The starting design is a 125-residue nanobody (VHH) modelled against an LpdD-like chaperone-like domain-containing protein from Bacillales.

Target sequence: MSGIEIDIRRVSMGRDVVFIVTGGTAHLGAAAVACGEDGRIVHASAWKLPGHREEELAAELAAMAALSLGRTVAVLAGIHLDRPTRLEIEEAVAAARSRMRQALDEFSC

Starting nanobody sequence: QVQLVESGGGSVQAGGSLRLSCAASGYTSGIIAMGWFRQAPGKEREGVAALFVKSGITYYADSVKGRFTVSLDNAKNTVYLQMNSLKPEDTALYYCAALALLPVSLQQSLLDHYWGQGTQVTVSA

This is the structural model for those sequences.
């Protein structure tokens, strides 16, 4: 086992959804919002907080979820690994993508 | 900052195939997804297929699943749409689109859409 655990918690806001994505020492490093409609993203923005680099992952996950669900999705991401190797970072990102796919499969039931 | 150029449109008979191409240039490192939309006369533009460039994950509209395949050549920054078993209702202007993450400050990026000019696909009965 890699030792990198990513958790995704789903919070409903009416038909819209917030996903809280955490790994390692949980915190808030980035946020993204994407609006999905008819197989496309109609609006999207992302923010990174100082000293954090989760912006691209947050944007990707928000776009992915909004496209899949056809609604507005926010992703709040905070993955902090202590002195990670490049491989550990890649594994965490892959785990986050995998967990989001699982969450979306469960949601569309 | 992102330029998209489509090609491959044309006329075919029902049951035929076409392959659309879309080459991206400019600020391509920020692209997180590429995809295809279509618009028939008098209708709203609809999503057809999308591909996330880092993960390879794809999405398709229900109306095209099993018939259309989206793919990416990373070396050429080119996304393709292979369209098989074409039907008259697939007739539309097909647009390539990219979703790109563009820094606008130290803390903020904009996800913005870039569109090609479209390529016509006509499927006759």
């Amino acid at each position: 086992m890699s030792g990198i655990e990513i958790d995704i918690r789903r919070v409903s806001m009416g038909r819209d959804v917030v996903f809280i994505v955490t790994g390692g020492t949980a915190h808030l490093g980035a946020a993204a919002v994407a609006c999905g409609e008819d197989g496309r993203i109609v609006h999207a923005s992302a923010w990174k907080l100082p000293g954090h680099r989760e912006e691209e992952l947050a944007a990707e996950l928000a776009a992915m979820a909004a496209l899949s669900l056809g609604r507005t999705v926010a992703v709040l991401a905070g993955i902090h690994l202590d002195r990670p190797t490049r491989l550990e970072i890649e594994e965490a990102v892959a785990a986050a993508r995998s967990r989001m796919r699982q969450a979306l499969d469960e949601f569309s039931c | 900052q992102v330029q998209l150029v489509e090609s491959g449109g044309g006329s075919v008979q029902a049951g035929g195939s076409l392959r659309l191409s879309c080459a991206a240039s400019g600020y391509t490192s920020g692209i997180i997804a590429m995809g295809w939309f279509r618009q028939a006369p008098g209708k709203e533009r609809e999503g057809v297929a999308a591909l996330f460039v880092k993960s390879g994950i794809t999405y398709y509209a229900d109306s095209v699943k099993g018939r259309f395949t989206v793919s990416l050549d990373n070396a050429k920054n080119t996304v393709y749409l292979q369209m098989n078993s074409l039907k008259p209702e697939d007739t539309a202007l097909y647009y390539c689109a990219a979703l790109a993450l563009l820094p606008v400050s130290l803390q903020q990026s904009l996800l913005d859409h870039y569109w090609g000019q479209g390529t016509q696909v006509t499927v006759s009965a």

Residues are numbered sequentially along each chain, not by an antibody scheme. All structures and outcomes here are computed predictions, and none comes from an experiment.

The binder's CDR3 runs alongside a target strand, where its Q107, S109 and L111 form main-chain hydrogen bonds with target K48, A46 and A44, respectively. Binder L99 and H113 meet target I41, while L101 lies against a target helix. In CDR2, F52, I57 and Y59 cover a nonpolar helical patch around target M64 and L67, and binder K54 forms a salt bridge with target E56. Framework residue F37 touches target G39 and R40.

Each variant is made from, and compared with, the baseline: the best design up to that point, initially the starting one.

## Variant 1: L101M

Binder L101, in CDR3, rests against target helix residues E55, E56 and A59. When L101M is introduced, the predicted complex is much tighter. Methionine touches the same residues, and binder Y59 gains a contact with target G39. The longer, unbranched side chain may fit the helix surface more easily. L101M joins the baseline.

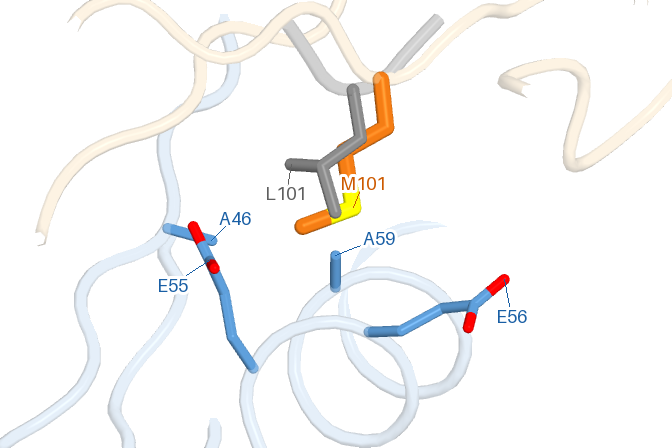
L101M with target A46, E55, E56 and A59, showing the old side chain in gray, the new one in orange and target residues in blue. Each close-up shows one of several predicted models, with close polar atoms joined by dashes; some don't hold up in repeat predictions, and the text doesn't count them.

## Variant 2: S109K

Binder S109 pairs with the main chain of target A46 and hydrogen-bonds to target E55. Predicted binding after S109K is sharply reduced. The binder can no longer be placed reliably, so the new contacts are unknown. Although lysine complements the charge of glutamate, it is probably too long for the space serine occupies. The mutation is dropped.

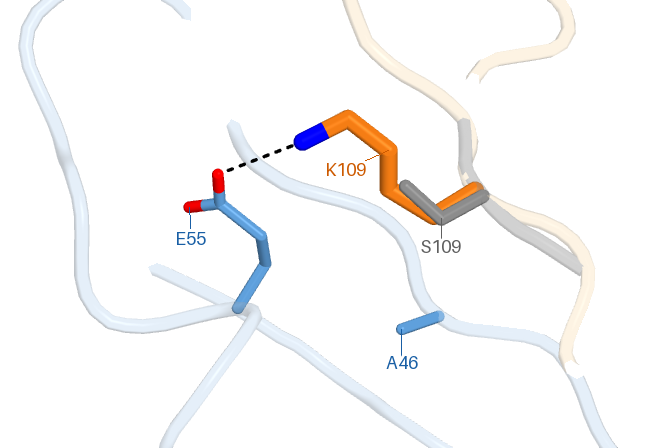
S109K beside target A46 and E55.

## Variant 3: S55P and L110H

Binder S55, in CDR2, contacts target R97, while L110, in CDR3, only grazes target A44 and S45. Modelling indicates that S55P with L110H greatly weakens the interface. No dependable binding geometry emerges. Proline could distort the CDR2 turn, but its effect cannot be separated from that of the histidine. Neither mutation is kept.

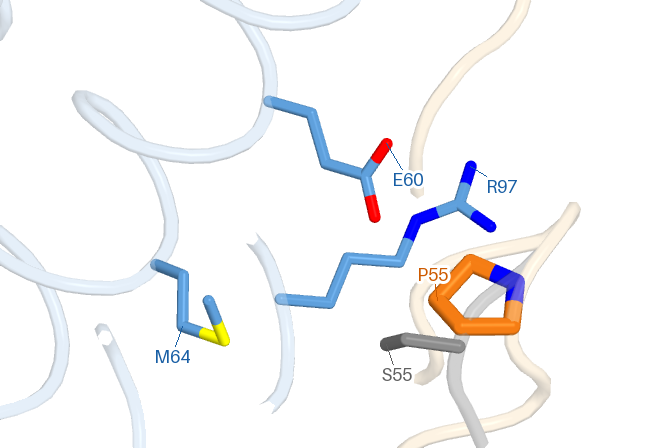
S55P with target E60, M64 and R97.

## Variant 4: S109H and L111Y

Binder S109 hydrogen-bonds to target A46 and E55. Binder L111 pairs with the main chain of target A44 and lies against A44, S45 and A59. With S109H and L111Y, the binder is predicted to bind far less tightly. Its position on the target becomes uncertain. Either ring might crowd the paired strands, and the baseline stays as it is.

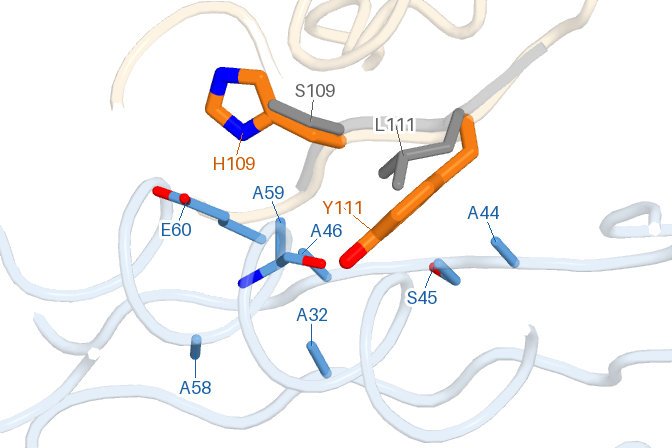
S109H and L111Y among target residues including A44, S45, A46 and A59.

## Variant 5: Q108T

Binder Q108 lies against W47 on the target strand. When Q108T is introduced, the modelled complex is much weaker. It has no well-defined arrangement to inspect, but threonine, being shorter and branched near the main chain, may fail to cover the tryptophan ring. Glutamine is retained.

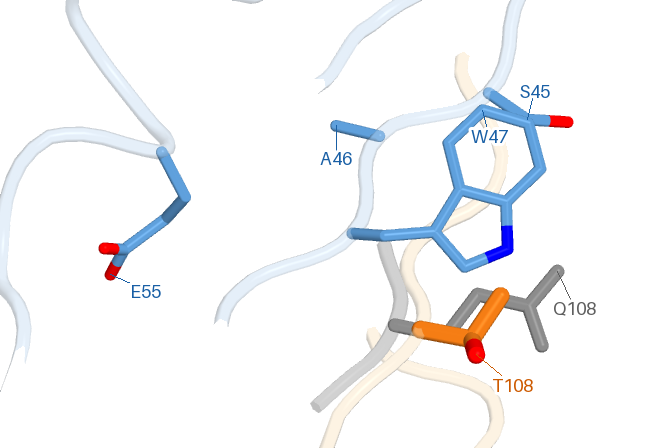
Q108T near target S45, A46, W47 and E55.

## Variant 6: L111G

Binder L111 spans the target's strand, at A44 and S45, and its helix, at A59. Computed binding after L111G falls steeply. The prediction does not settle on a bound position. Glycine removes the nonpolar side chain and loosens the main chain, and either change could undermine the strand pairing. Leucine stays.

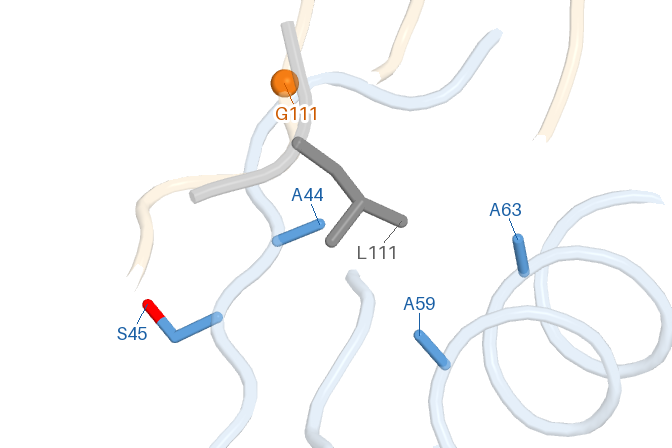
L111G with target A44, S45, A59 and A63.

## Variant 7: S55D

Binder S55 sits against R97 on a target helix. Modelling indicates that S55D severely weakens the interface. The complex is too uncertain for contacts to be assigned. Aspartate might seem suited to an arginine neighbor, but target E60 is also nearby and could repel it. The baseline keeps serine.

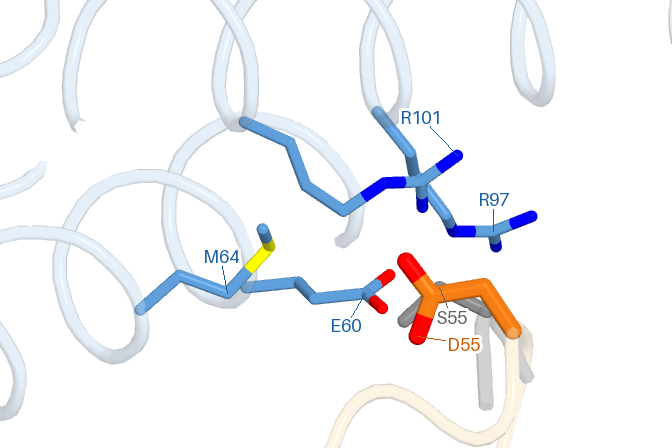
S55D with target E60, M64, R97 and R101.

## Variant 8: L99E

Binder L99, in CDR3, makes a nonpolar contact with target I41. With L99E, the binder is expected to bind much less tightly. No reliable placement is found. A likely reason is the cost of taking a carboxylate out of water and setting it against isoleucine, which cannot offset its charge. The mutation is discarded.

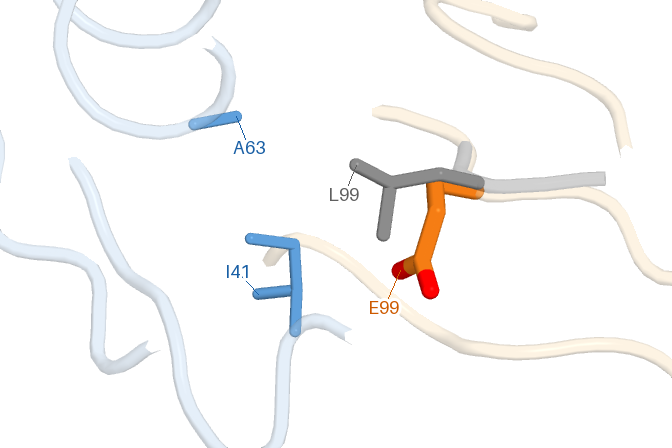
L99E beside target I41 and A63.

## Variant 9: I57F

Binder I57, in CDR2, touches M64 and R101 on the target's helices. When I57F is introduced, the predicted complex is considerably tighter. Phenylalanine keeps the contact with target M64 and reaches S68 and L104. Elsewhere, binder I32 now meets target E60, and binder S55 gains a backbone hydrogen bond with target R101. The larger ring probably fills the surface between the helices more completely. I57F joins L101M in the baseline.

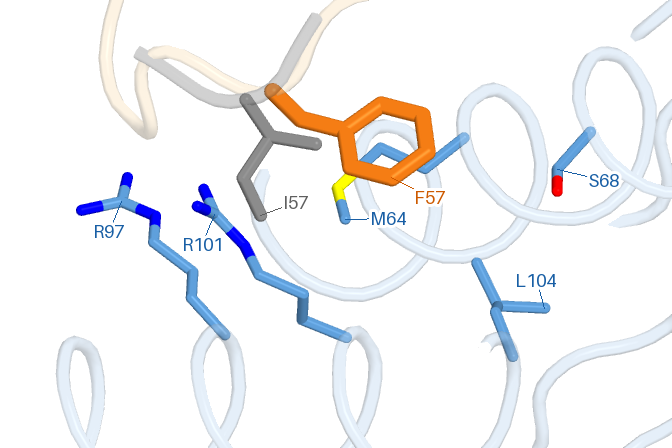
I57F among target M64, S68, R97, R101 and L104.

## Variant 10: L106G

Binder L106, in CDR3, makes only glancing contact with target K48. Predicted binding after L106G is essentially unchanged. Glycine brushes the same residue, which suggests that the leucine side chain contributes little. The variant does not replace the baseline.

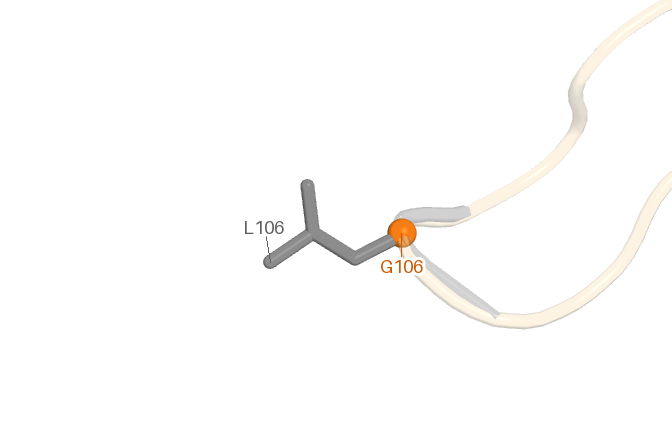
L106G, with no target residue close enough to be drawn.

## Variant 11: S55D

In the baseline that now carries F57, binder S55 touches target R97 and has a backbone hydrogen bond with target R101. Modelling indicates that S55D greatly weakens this interface too. Aspartate contacts target M64, R97 and R101 and forms a salt bridge with R101, but the backbone hydrogen bond is gone. The ion pair may not repay the cost of confining a charge near target M64 and E60. Serine again stays.

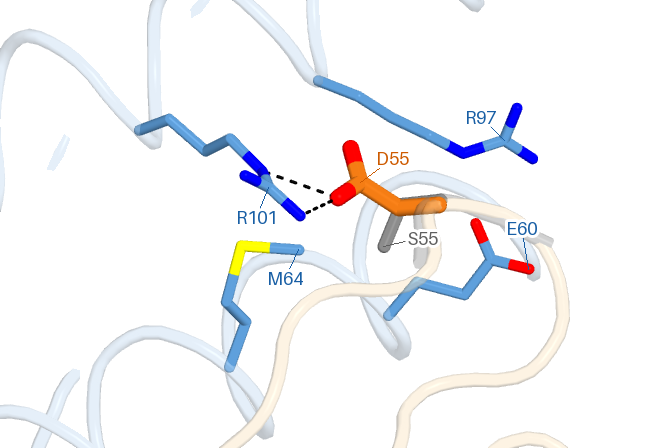
S55D shown alongside target E60, M64, R97 and R101.

## Variant 12: L106F

Binder L106 sits at the edge of the interface, just reaching target K48. With L106F, the binder is predicted to bind about as tightly as before. The ring makes the same marginal contact and finds no new partner. Since glycine behaves similarly, this side chain probably faces mostly solvent. The mutation is not adopted.

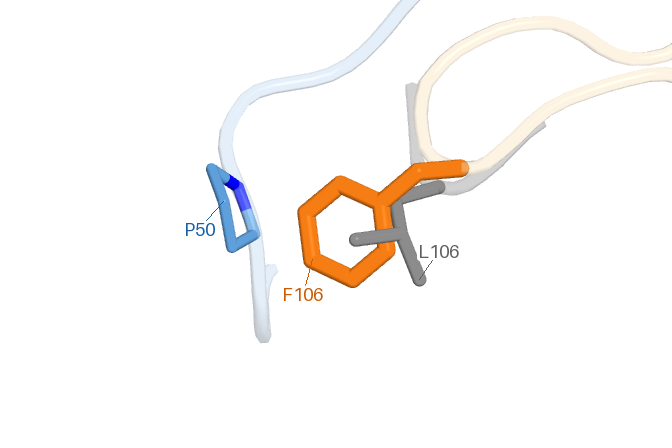
L106F near target P50.

## Variant 13: L110Y and L111V

Binder L110 skims target A44 and S45, while binder L111 pairs with target A44 and contacts A44, S45 and A59. When L110Y and L111V are introduced, the computed complex is weaker. Tyrosine gains a hydrogen bond to target H43. Valine preserves the interactions with target A44 but loses S45 and A59, and a main-chain hydrogen bond between binder G47 and target D38 disappears. Valine's shorter reach is a plausible cause, although neither mutation is tested alone. Both are dropped.

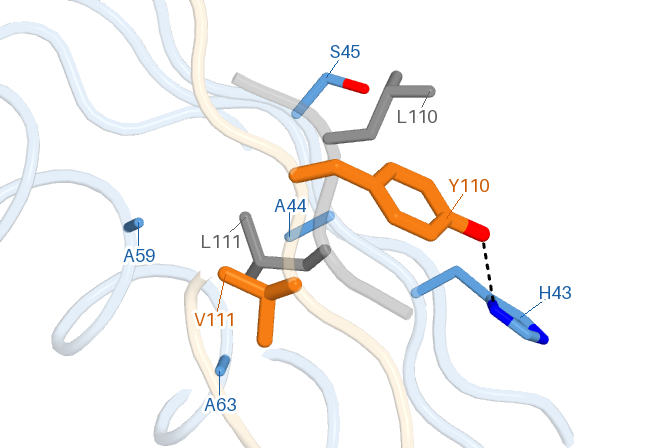
L110Y and L111V with target H43, A44, S45, A59 and A63.

## Variant 14: F52E

Binder F52, in CDR2, covers target A63, M64 and L67. Modelled binding after F52E is greatly reduced. The binder has no trustworthy position on the target. Glutamate presumably both uncovers this hydrophobic patch and brings a charge to a surface poorly suited to it. Phenylalanine is retained.

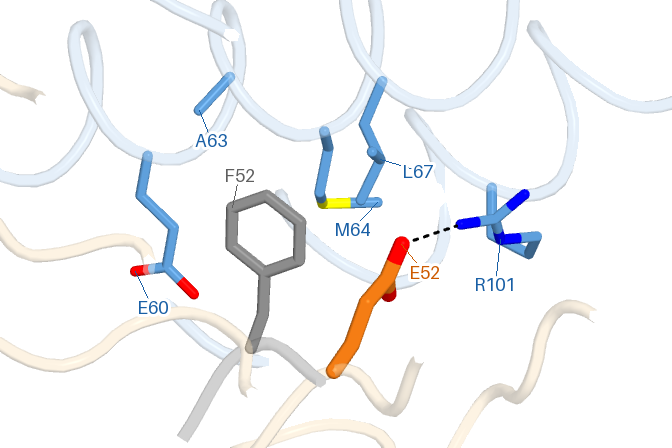
F52E with target E60, A63, M64, L67 and R101.

## Variant 15: G56L

Binder G56, in CDR2, has only a faint contact with target R101. Modelling indicates that G56L leaves the interface about as strong as before. Leucine makes no consistent contact with the target, so the added bulk probably points away from it. The baseline is unchanged.

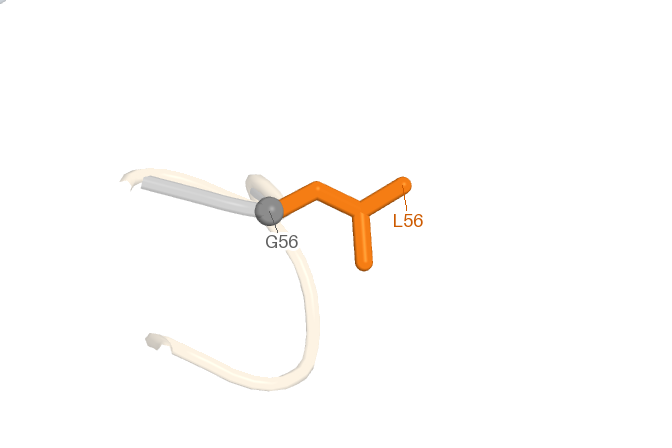
G56L, with no target residue near enough to appear.

## Variant 16: L111P

Binder L111 forms a main-chain hydrogen bond with target A44 and also touches target S45 and A59. With L111P, the binder is expected to bind far less tightly. Proline lies against target A44, S45 and A46, but the hydrogen bond and the A59 contact are lost, as is the pairing of binder S109 with target A46. Proline has no amide hydrogen and restricts the main chain, which likely disrupts the pairing beyond its own position. It is not kept.

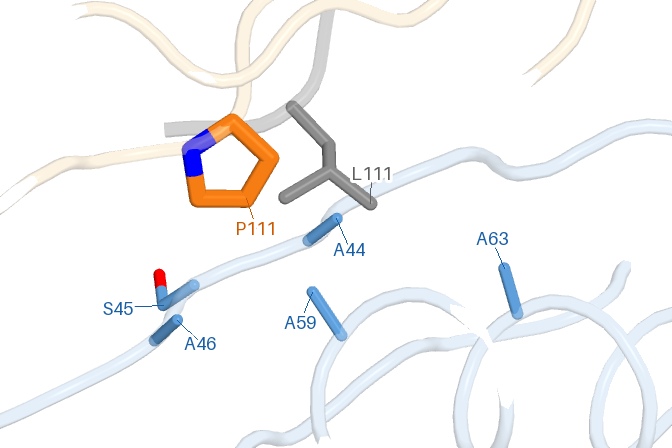
L111P with target A44, S45, A46, A59 and A63.

## Variant 17: F57S

Binder F57 contacts target M64, S68 and L104. When F57S is introduced, the predicted complex is weaker. Serine reaches only target M64. Together with the earlier comparison to isoleucine, this suggests that the site favors a side chain large enough to span the helices. F57 remains in the baseline.

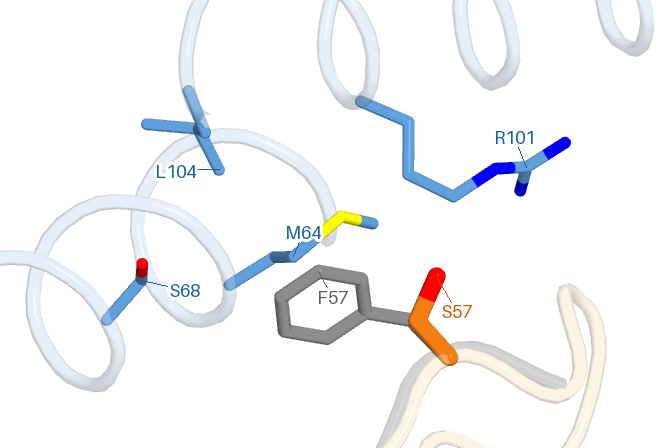
F57S among target M64, S68, R101 and L104.

## Variant 18: M101L

Binder M101 lies along target E55, E56 and A59, and M101L restores the starting residue. Computed binding after this reversion is reduced. Leucine keeps target E56 and A59 but loses E55. Because it does touch E55 in the starting design, that loss is an incomplete explanation, and methionine's advantage may lie in a closer overall fit. M101 stays.

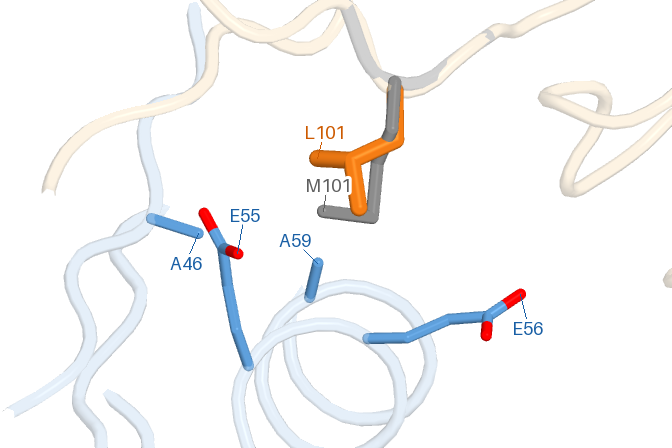
M101L with target A46, E55, E56 and A59.

## Variant 19: T28I and H113Y

Binder T28, in CDR1, has no persistent target contact, while H113, in CDR3, rests against target I41. Modelling indicates that T28I with H113Y strengthens the interface. Tyrosine keeps the contact with target I41 and hydrogen-bonds to its main chain, as histidine does in the starting design but not in the baseline. Binder L110 also settles against target S45, whereas binder I28 still has no regular partner. The contacts point to H113Y as the likelier contributor, but no variant isolates it. Both mutations are carried forward.

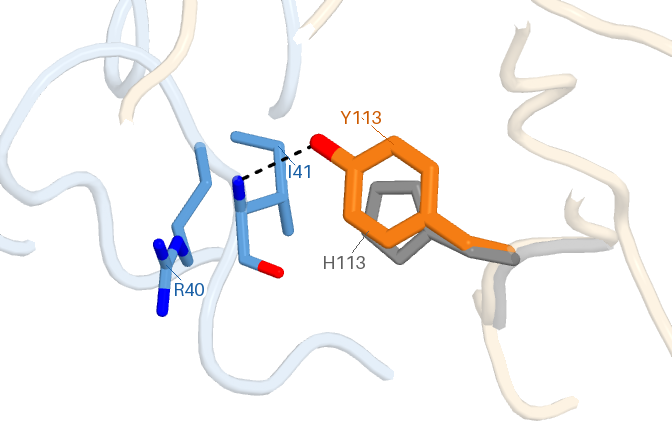
H113Y beside target R40 and I41.

## The resulting design

The best design overall carries T28I, I57F, L101M and H113Y. It is predicted to bind much more tightly than the starting nanobody, and its interface is modelled with confidence.

Final nanobody sequence: QVQLVESGGGSVQAGGSLRLSCAASGYISGIIAMGWFRQAPGKEREGVAALFVKSGFTYYADSVKGRFTVSLDNAKNTVYLQMNSLKPEDTALYYCAALAMLPVSLQQSLLDYYWGQGTQVTVSA

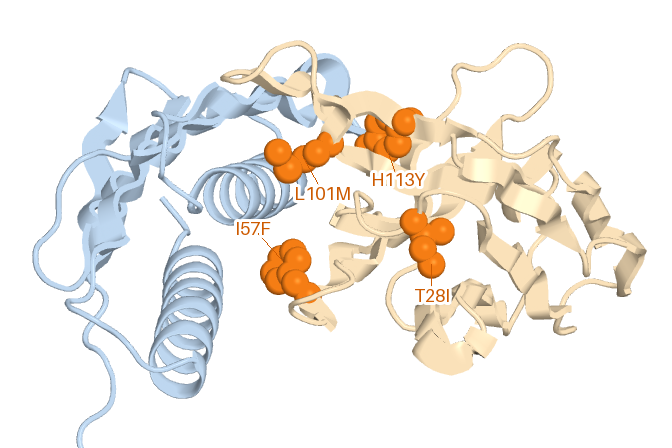
The whole final complex, with the target in pale blue, the binder in pale orange and side chains that differ from the start as orange spheres.

## What the predictions favor

Along the target's strand, the predictions favor a CDR3 that pairs its main chain with target A44, A46 and K48. Binder position 109 appears to need a small polar residue such as serine, and position 111 a leucine that reaches target A59. Glutamine is preferred to threonine at binder position 108, although its contact with target W47 does not persist in the final model. Target I41 is well served by nonpolar binder L99 and, less certainly, by Y113.

On the target's helices, the predictions favor broad nonpolar coverage: binder F52 over target A63, M64 and L67, a large aromatic at binder position 57 reaching target S68 and L104, and a flexible methionine at binder position 101. Serine is preferred at binder position 55. Binder positions 56 and 106 tolerate the substitutions tried but gain nothing from them.

In the binder, the predictions argue against acidic residues at 52, 55 and 99, lysine at 109, a small side chain at 57, and glycine or proline at 111. Even beside oppositely charged target residues, the added charges tried here lower predicted binding, so close nonpolar fit and intact strand pairing are the better guides.